# Substitutions in a minibinder against a Streptomyces DUF1877 family protein

The target is a DUF1877 family protein from Streptomyces.

Target sequence: MGQYYEYFAATAGTARGCAADGPTAAGLDAAELKWVDPVMMVSELCALVHGEHPGSGAAPETWLARFPITRLSVPGDAELTALHEDAAAALASVGDEQLVPLATAWADSEFWVTTEDPEELVEVVRQLRDTAVAASRPGRSLYAWWLG

Starting binder sequence: GIRVLRLYISAQKRTVMLKIEAEDFTDDDAADIALALAKEFFGGDDESQDYYIQILVKDKDTGLKMMYYVRIRLRISDDGDVTWTASYNVLWEQ

Modelled complex:
Amino acid sequence: MGQYYEYFAATAGTARGCAADGPTAAGLDAAELKWVDPVMMVSELCALVHGEHPGSGAAPETWLARFPITRLSVPGDAELTALHEDAAAALASVGDEQLVPLATAWADSEFWVTTEDPEELVEVVRQLRDTAVAASRPGRSLYAWWLG
Amino acid sequence: GIRVLRLYISAQKRTVMLKIEAEDFTDDDAADIALALAKEFFGGDDESQDYYIQILVKDKDTGLKMMYYVRIRLRISDDGDVTWTASYNVLWEQ
């Protein structure tokens, strides 16, 4: 049992058009990631990209405020959020040489439900980075969709 | 027993994140705590909105963790009646 989030790059119109059933059902490329919520977990990763670690003395509320999200009104139990352009830019900036160090630091987060394997998180960070790169084209944003 | 380990609030995200240590923690406990937190931090709001309460529970005796994602709905009717309801997606590792 776990919570899955689908991350994808789209225009706002396309994102709203897939809100009922999700981007994968609509035929979009999406990263389906377990436990990787756009509020806490992605914000923490973005803070790590900027060199801030949860144990570095920075309070989580400061880096949580840095990466706001926009919740879009959608029917039913689905949630659709747009990540802030600064979060998308942080993710898109991740070079291949940063994947392992970021995944290692992120695996130590106290907010994971289970103990995370850093090697498995390398692929998660890669998928978030690649999706954010796709979202960097004009008129696109990085979205997260889930059933809440 | 409940011991609060961490509490974070984001008004922009309409979210409260709570990490606790507890024993014998139930779904009803999660809903009760989430309602109390939403009312405490957002009870001054005057339009219908949703709030999101994430509660990470560490079992005091075993160290095992559970995650609750609780959506709290504030609804204000045309007549001015105010209701707070909780609906939750209980996410556990078995």
């Amino acid at each position: 049992m776990g919570q899955y989030y689908e991350y994808f790059a789209a225009t706002a119109g396309t994102a709203r058009g897939c809100a009922a059933d999700g981007p994968t059902a609509a035929g979009l490329d999406a990263a389906e990631l377990k436990w990787v919520d756009p509020v806490m977990m992605v914000s923490e990763l973005c803070a790590l990209v900027h060199g801030e670690h949860p144990g570095s003395g920075a309070a989580p509320e400061t880096w949580l405020a840095r990466f706001p999200i926009t919740r879009l009104s959608v029917p039913g139990d689905a949630e659709l959020t747009a990540l802030h352009e600064d979060a998308a830019a942080a993710l898109a900036s991740v070079g291949d040489e940063q994947l392992v160090p970021l995944a290692t630091a992120w695996a130590d987060s106290e907010f994971w439900v289970t103990t995370e394997d850093p090697e498995e998180l390398v692929e998660v960070v890669r998928q978030l980075r690649d999706t954010a790169v796709a979202a960097s084209r004009p008129g696109r944003s990085l979205y997260a969709w889930w059933l809440g | 027993g409940i011991r609060v380990l961490r509490l974070y609030i984001s008004a922009q995200k309409r979210t409260v994140m709570l990490k606790i240590e507890a024993e014998d923690f139930t779904d009803d406990d999660a809903a009760d705590i989430a309602l109390a937190l939403a009312k405490e931090f957002f009870g001054g709001d005057d339009e219908s909105q949703d709030y999101y309460i994430q509660i990470l529970v560490k079992d005091k005796d075993t160290g095992l963790k559970m995650m609750y994602y609780v959506r709290i709905r504030l609804r204000i009717s045309d007549d001015g009646d105010v209701t707070w309801t909780a609906s939750y997606n209980v996410l556990w590792e078995q």

Every structure and every change in binding described here is a computed prediction, not a measurement.

## Variant 1: Q12→I

One would expect the Q12→I variant to bind the target more weakly than the starting design. Q12 sits in a binder loop, where it rests against target P68 and hydrogen bonds to the backbone of target I69. Isoleucine has no side-chain group that could make that bond, which may be the problem, although the variant cannot be placed reliably enough to check. The starting sequence remains the working design.

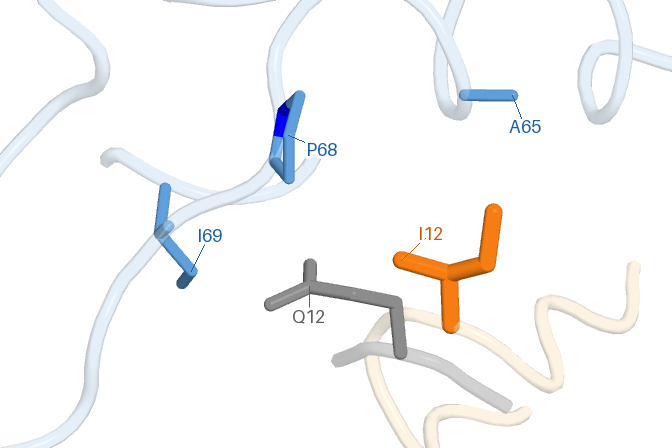
Q12→I near target A65, P68 and I69, with the old side chain in gray, the new one in orange and target residues in blue. Throughout, dashed lines are the polar contacts of just the one model drawn; some don't hold up in repeat predictions, and the text doesn't count them.

## Variant 2: Y52→D

The Y52→D variant is one to drop, as it is predicted to bind worse. Y52, on binder strand 3, lies against target R71 and E79 and hydrogen bonds to the latter. With aspartate, no dependable binding geometry emerges. It might look like a partner for the target's arginine, but it gives up the ring's reach and surface and probably brings a negative charge close to the glutamate.

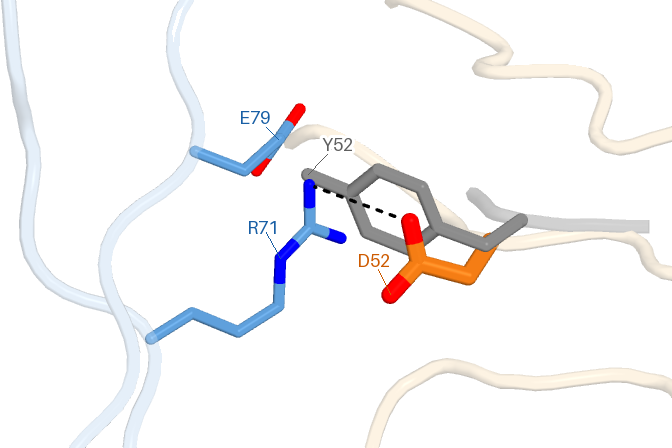
Y52→D beside target R71 and E79.

## Variant 3: L56→D

With L56→D, the prediction is that the binder may well hold the target less avidly. L56 on binder strand 3 makes a hydrophobic contact with target V113, while the variant's position on the target is uncertain. A carboxylate pressed against valine would shed water and get no polar partner in return, a likely reason for the decline. Leucine stays.

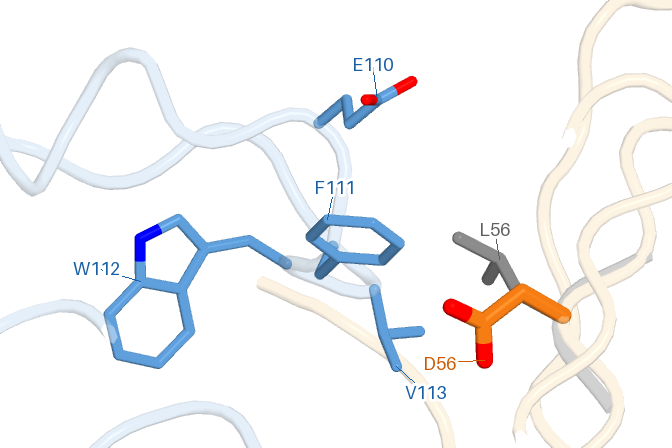
L56→D, laid onto the earlier design's pose, with target E110, F111, W112 and V113.

## Variant 4: Y8→F

Y8→F on the binder leaves predicted binding flat against the working design. The tyrosine, on strand 1, touches target P60, E61 and F111; phenylalanine keeps P60 and F111 but lets go of E61. Elsewhere, binder W92 picks up target M1 and binder N89 loses target G148. The hydroxyl appears to contribute little, but removing it brings no advantage, so the substitution is not carried forward.

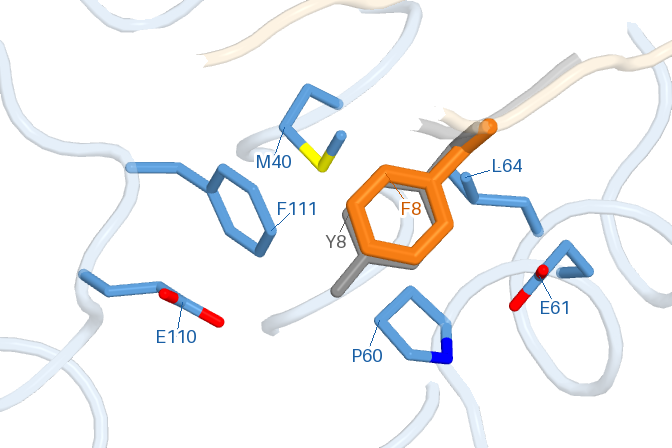
Y8→F among target residues including P60, E61 and F111.

## Variant 5: Q12→A

Judged against the working design, Q12→A confers diminished binding in the prediction. Alanine offers target P68 less surface and cannot replace the glutamine's hydrogen bond to the target I69 backbone, and the resulting complex is too uncertain to read. Since both a small and a bulky nonpolar residue do worse in this binder loop, the polar amide is plausibly what matters. Q12 is retained.

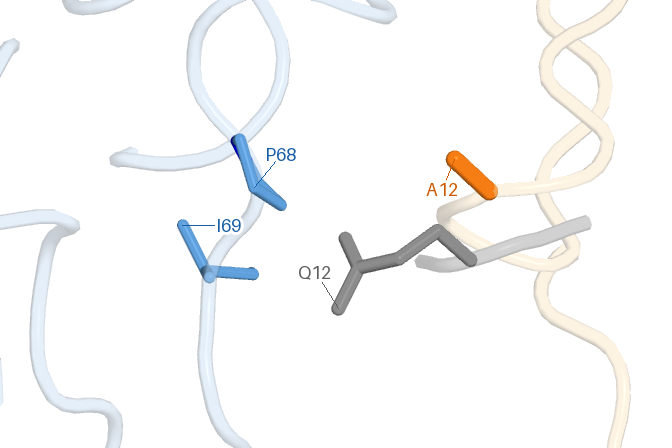
Q12→A next to target P68 and I69.

## Variant 6: K13→N

Binding-wise, the K13→N variant is predicted to be improved. In the binder loop, K13 hydrogen bonds to target S43 and the backbones of target V39 and F67, and lies along target V39, P68 and I69. Its own backbone also bonds to target R71. Asparagine does less, touching target P68 and hydrogen bonding to the target I69 backbone. Meanwhile, binder R6 settles against target E110, and binder Y52 loses its hold on target E79.

A longer list of contacts is not necessarily a better one. Tucking a lysine's charge against the target may cost more in lost hydration than its hydrogen bonds repay, whereas a short, neutral amide can engage the backbone more cheaply. K13→N enters the working design.

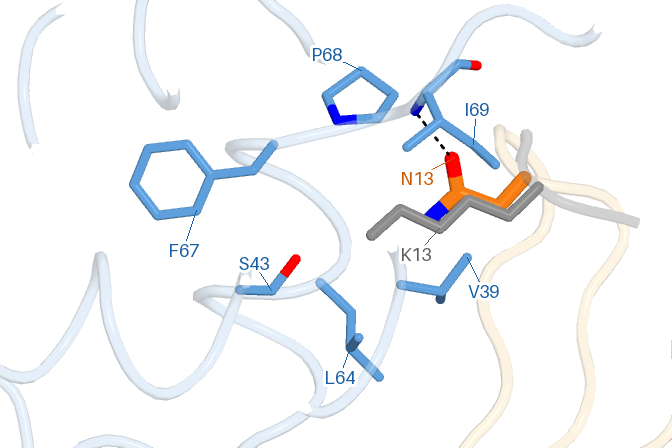
K13→N with target V39, S43, L64, F67, P68 and I69.

## Variant 7: Y8→R

Compared with the updated working design, one would expect Y8→R to weaken binding. The tyrosine on binder strand 1 covers target P60, E61 and F111, and the arginine variant finds no convincing way to dock. Although target E61 could in principle pair with a positive charge, the proline and phenylalanine make this a largely nonpolar patch, probably a poor home for a guanidinium group. The substitution is set aside.

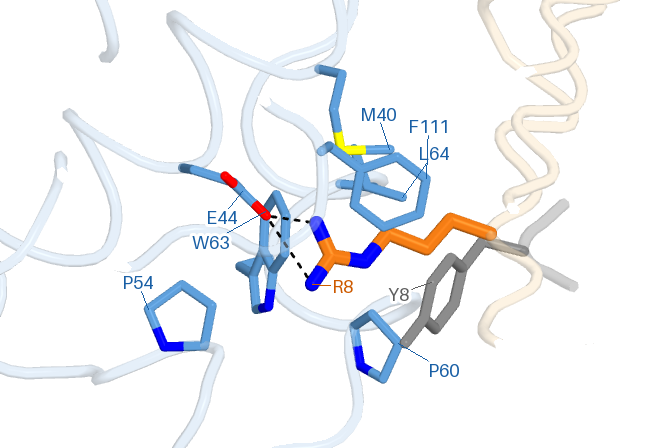
Y8→R among target residues including M40, P60, L64 and F111.

## Variant 8: E93→L

The E93→L variant is a drop, with worse computed binding. In the working design, E93 on binder strand 5 hydrogen bonds to target W35 and touches target T114. Leucine could seem a natural neighbor for tryptophan, but it cannot accept that bond. The variant's own contacts are not reliably defined, so the need for a polar group here is an inference. E93 stays.

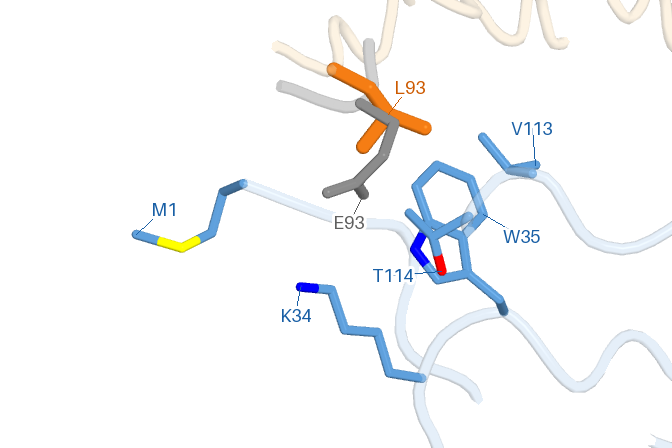
E93→L near target K34, W35 and T114.

## Variant 9: Y8→I

With Y8→I, the binder may well bind far more avidly, going by the prediction. Isoleucine on strand 1 meets the same target residues as tyrosine did, P60, E61 and F111, and binder Q12 gains a contact with target A65.

Those contacts alone do not explain so large a gain. A compact, β-branched side chain may fit the patch better than a ring and also favor the strand conformation. That would agree with phenylalanine changing little and charged arginine doing worse. Y8→I joins K13→N in the working design.

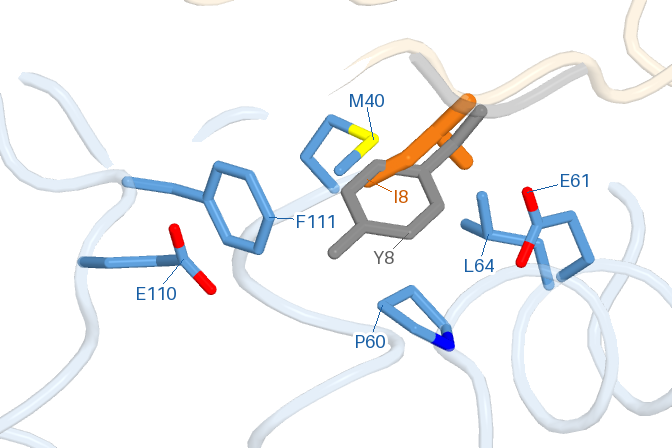
Y8→I with target P60, E61, F111 and their neighbors.

## Variant 10: K65→F

K65→F on the binder keeps computed binding about level with the working design. K65, on strand 4, leans on target V113 and at this stage hydrogen bonds to the backbone of target W112. Phenylalanine keeps only the V113 contact. Binder N13 gains a hydrogen bond to the target L64 backbone, while binder K19 loses its salt bridge to target E110. The charge at position 65 seems dispensable when a ring supplies the packing, but with nothing gained, lysine remains.

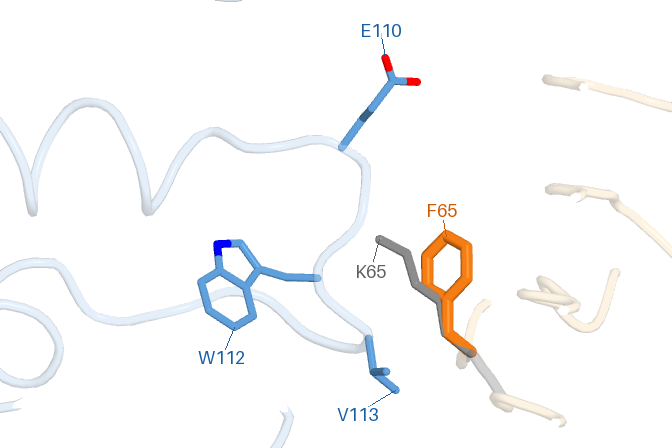
K65→F beside target E110, W112 and V113.

## Variant 11: K65→G

Judged against the working design, K65→G confers greatly diminished predicted binding. Glycine loses the lysine's bond to the target W112 backbone and only grazes target V113 and T114. Binder Y69 trades target W35 for target W146, and the salt bridge from binder K19 to target E110 disappears.

Phenylalanine loses the same polar contacts without harm, so the likelier causes are the missing side-chain packing and glycine's flexibility, which may loosen binder strand 4. The working design keeps K65.

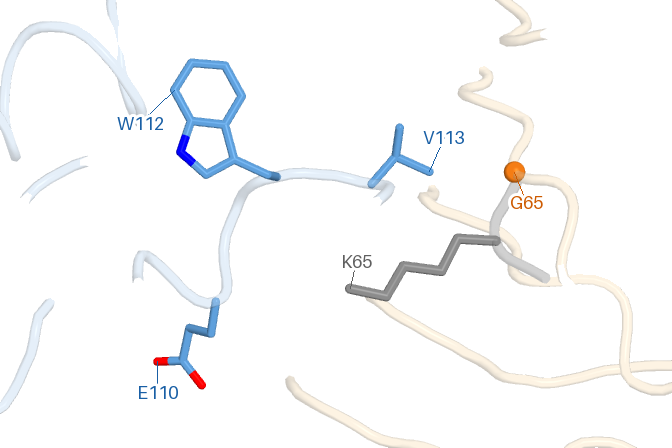
K65→G beside target E110, W112 and V113.

## Variant 12: M17→F

In terms of modelled binding, the M17→F variant is improved. Both side chains reach from binder strand 2 to target M40 and F111. The larger, stiffer ring presumably fills this hydrophobic spot better, and aromatic rings generally pair well with both methionine and phenylalanine.

The surroundings shift too. Binder Q54 gains a hydrogen bond to target D37, and binder N13 gains one to the target L64 backbone. Lost are the salt bridge from binder K19 to target E110, the contact of binder L56 with target F111, and the bond from binder K65 to the target W112 backbone. M17→F is carried forward.

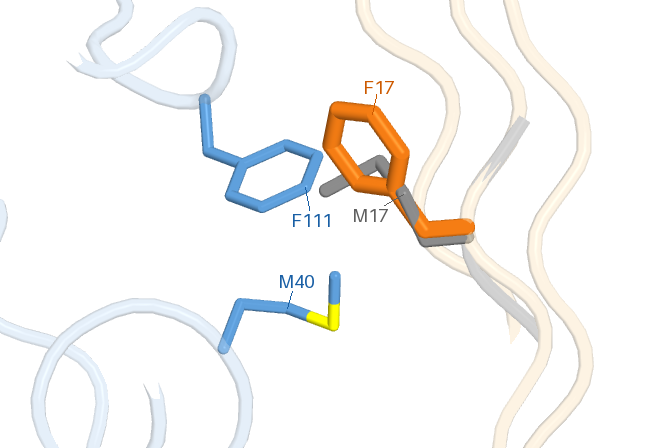
M17→F against target M40 and F111.

## Variant 13: I9→V

One would expect the I9→V variant to bind about as tightly as the working design. Either residue on binder strand 1 only brushes target E61, and the other change is a new contact between binder L91 and target M1. Exchanging similar β-branched residues at the margin of the interface apparently matters little. I9 is left in place.

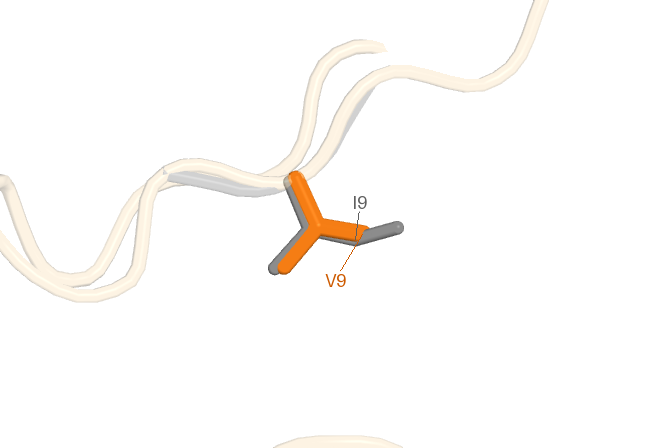
I9→V, with no target residue close enough to be drawn.

## Variant 14: E93→D

The E93→D variant brings no predicted gain and no loss. By now, E93 on binder strand 5 forms a salt bridge with target K34 and touches target W35 and T114. The shorter aspartate gives up W35 but keeps the rest. Taken with the leucine result, this suggests that the carboxylate matters more than the length of the side chain. The working design is unchanged.

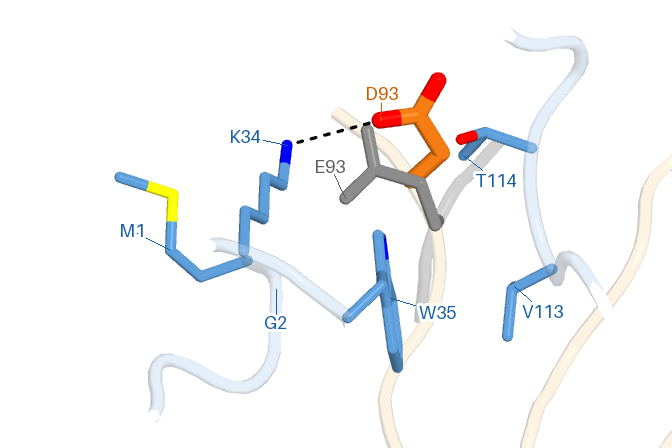
E93→D near target K34, W35 and T114.

## Variant 15: N13→R

With N13→R, the modelled binder may well bind far less avidly. In the binder loop, N13 touches target V39 and P68 and hydrogen bonds to the backbones of target L64 and I69. Arginine bonds to target S43 and the backbones of target V39, L64 and F67, while lying against V39, L64 and I69. Binder T15 gains a hydrogen bond to target R71, but binder S10, Q12 and T15 lose their contacts with target L64, A65 and V39, respectively.

Arginine thus behaves much like the original lysine. The likely lesson is that a long cation here is costly to bury and can push its neighbors off the target. N13 is kept.

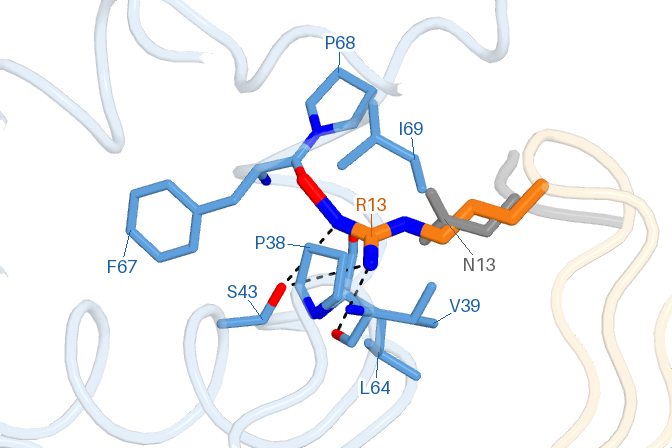
N13→R among target V39, S43, L64, F67, P68 and I69.

## The final design: Y8→I/K13→N/M17→F

The best design of the series carries Y8→I/K13→N/M17→F. It is predicted to bind far better than the starting design, and its interface is modelled with confidence.

Final binder sequence: GIRVLRLIISAQNRTVFLKIEAEDFTDDDAADIALALAKEFFGGDDESQDYYIQILVKDKDTGLKMMYYVRIRLRISDDGDVTWTASYNVLWEQ

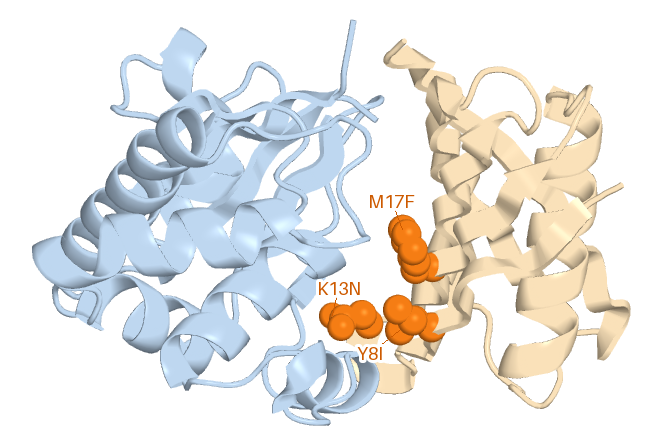
The whole final complex, with the target in pale blue, the binder in pale orange and the side chains that differ from the start as orange spheres.

## What this target wants from a binder

The predictions favor well-fitted hydrophobic side chains around target M40, P60 and F111, with isoleucine at binder position 8 and phenylalanine at 17. Next to target V113, they favor leucine at binder position 56 and a side chain with substantial packing surface at 65, where lysine and phenylalanine serve about equally.

Along the target stretch from L64 to I69, neutral amides do best among the residues tried: glutamine at binder position 12 and asparagine at 13. Tyrosine suits binder position 52, against target R71, and either acidic residue suits binder position 93, near target K34. The modelled interface also includes binder M67, Y69 and L91 around target W35, and salt bridges from binder R6 to target E110 and from binder R71 to target E79, though no variant tests those positions.

The predictions argue against long cations at binder position 13, arginine at 8, aspartate at 52 or 56, glycine at 65, and nonpolar replacements at 12 or 93.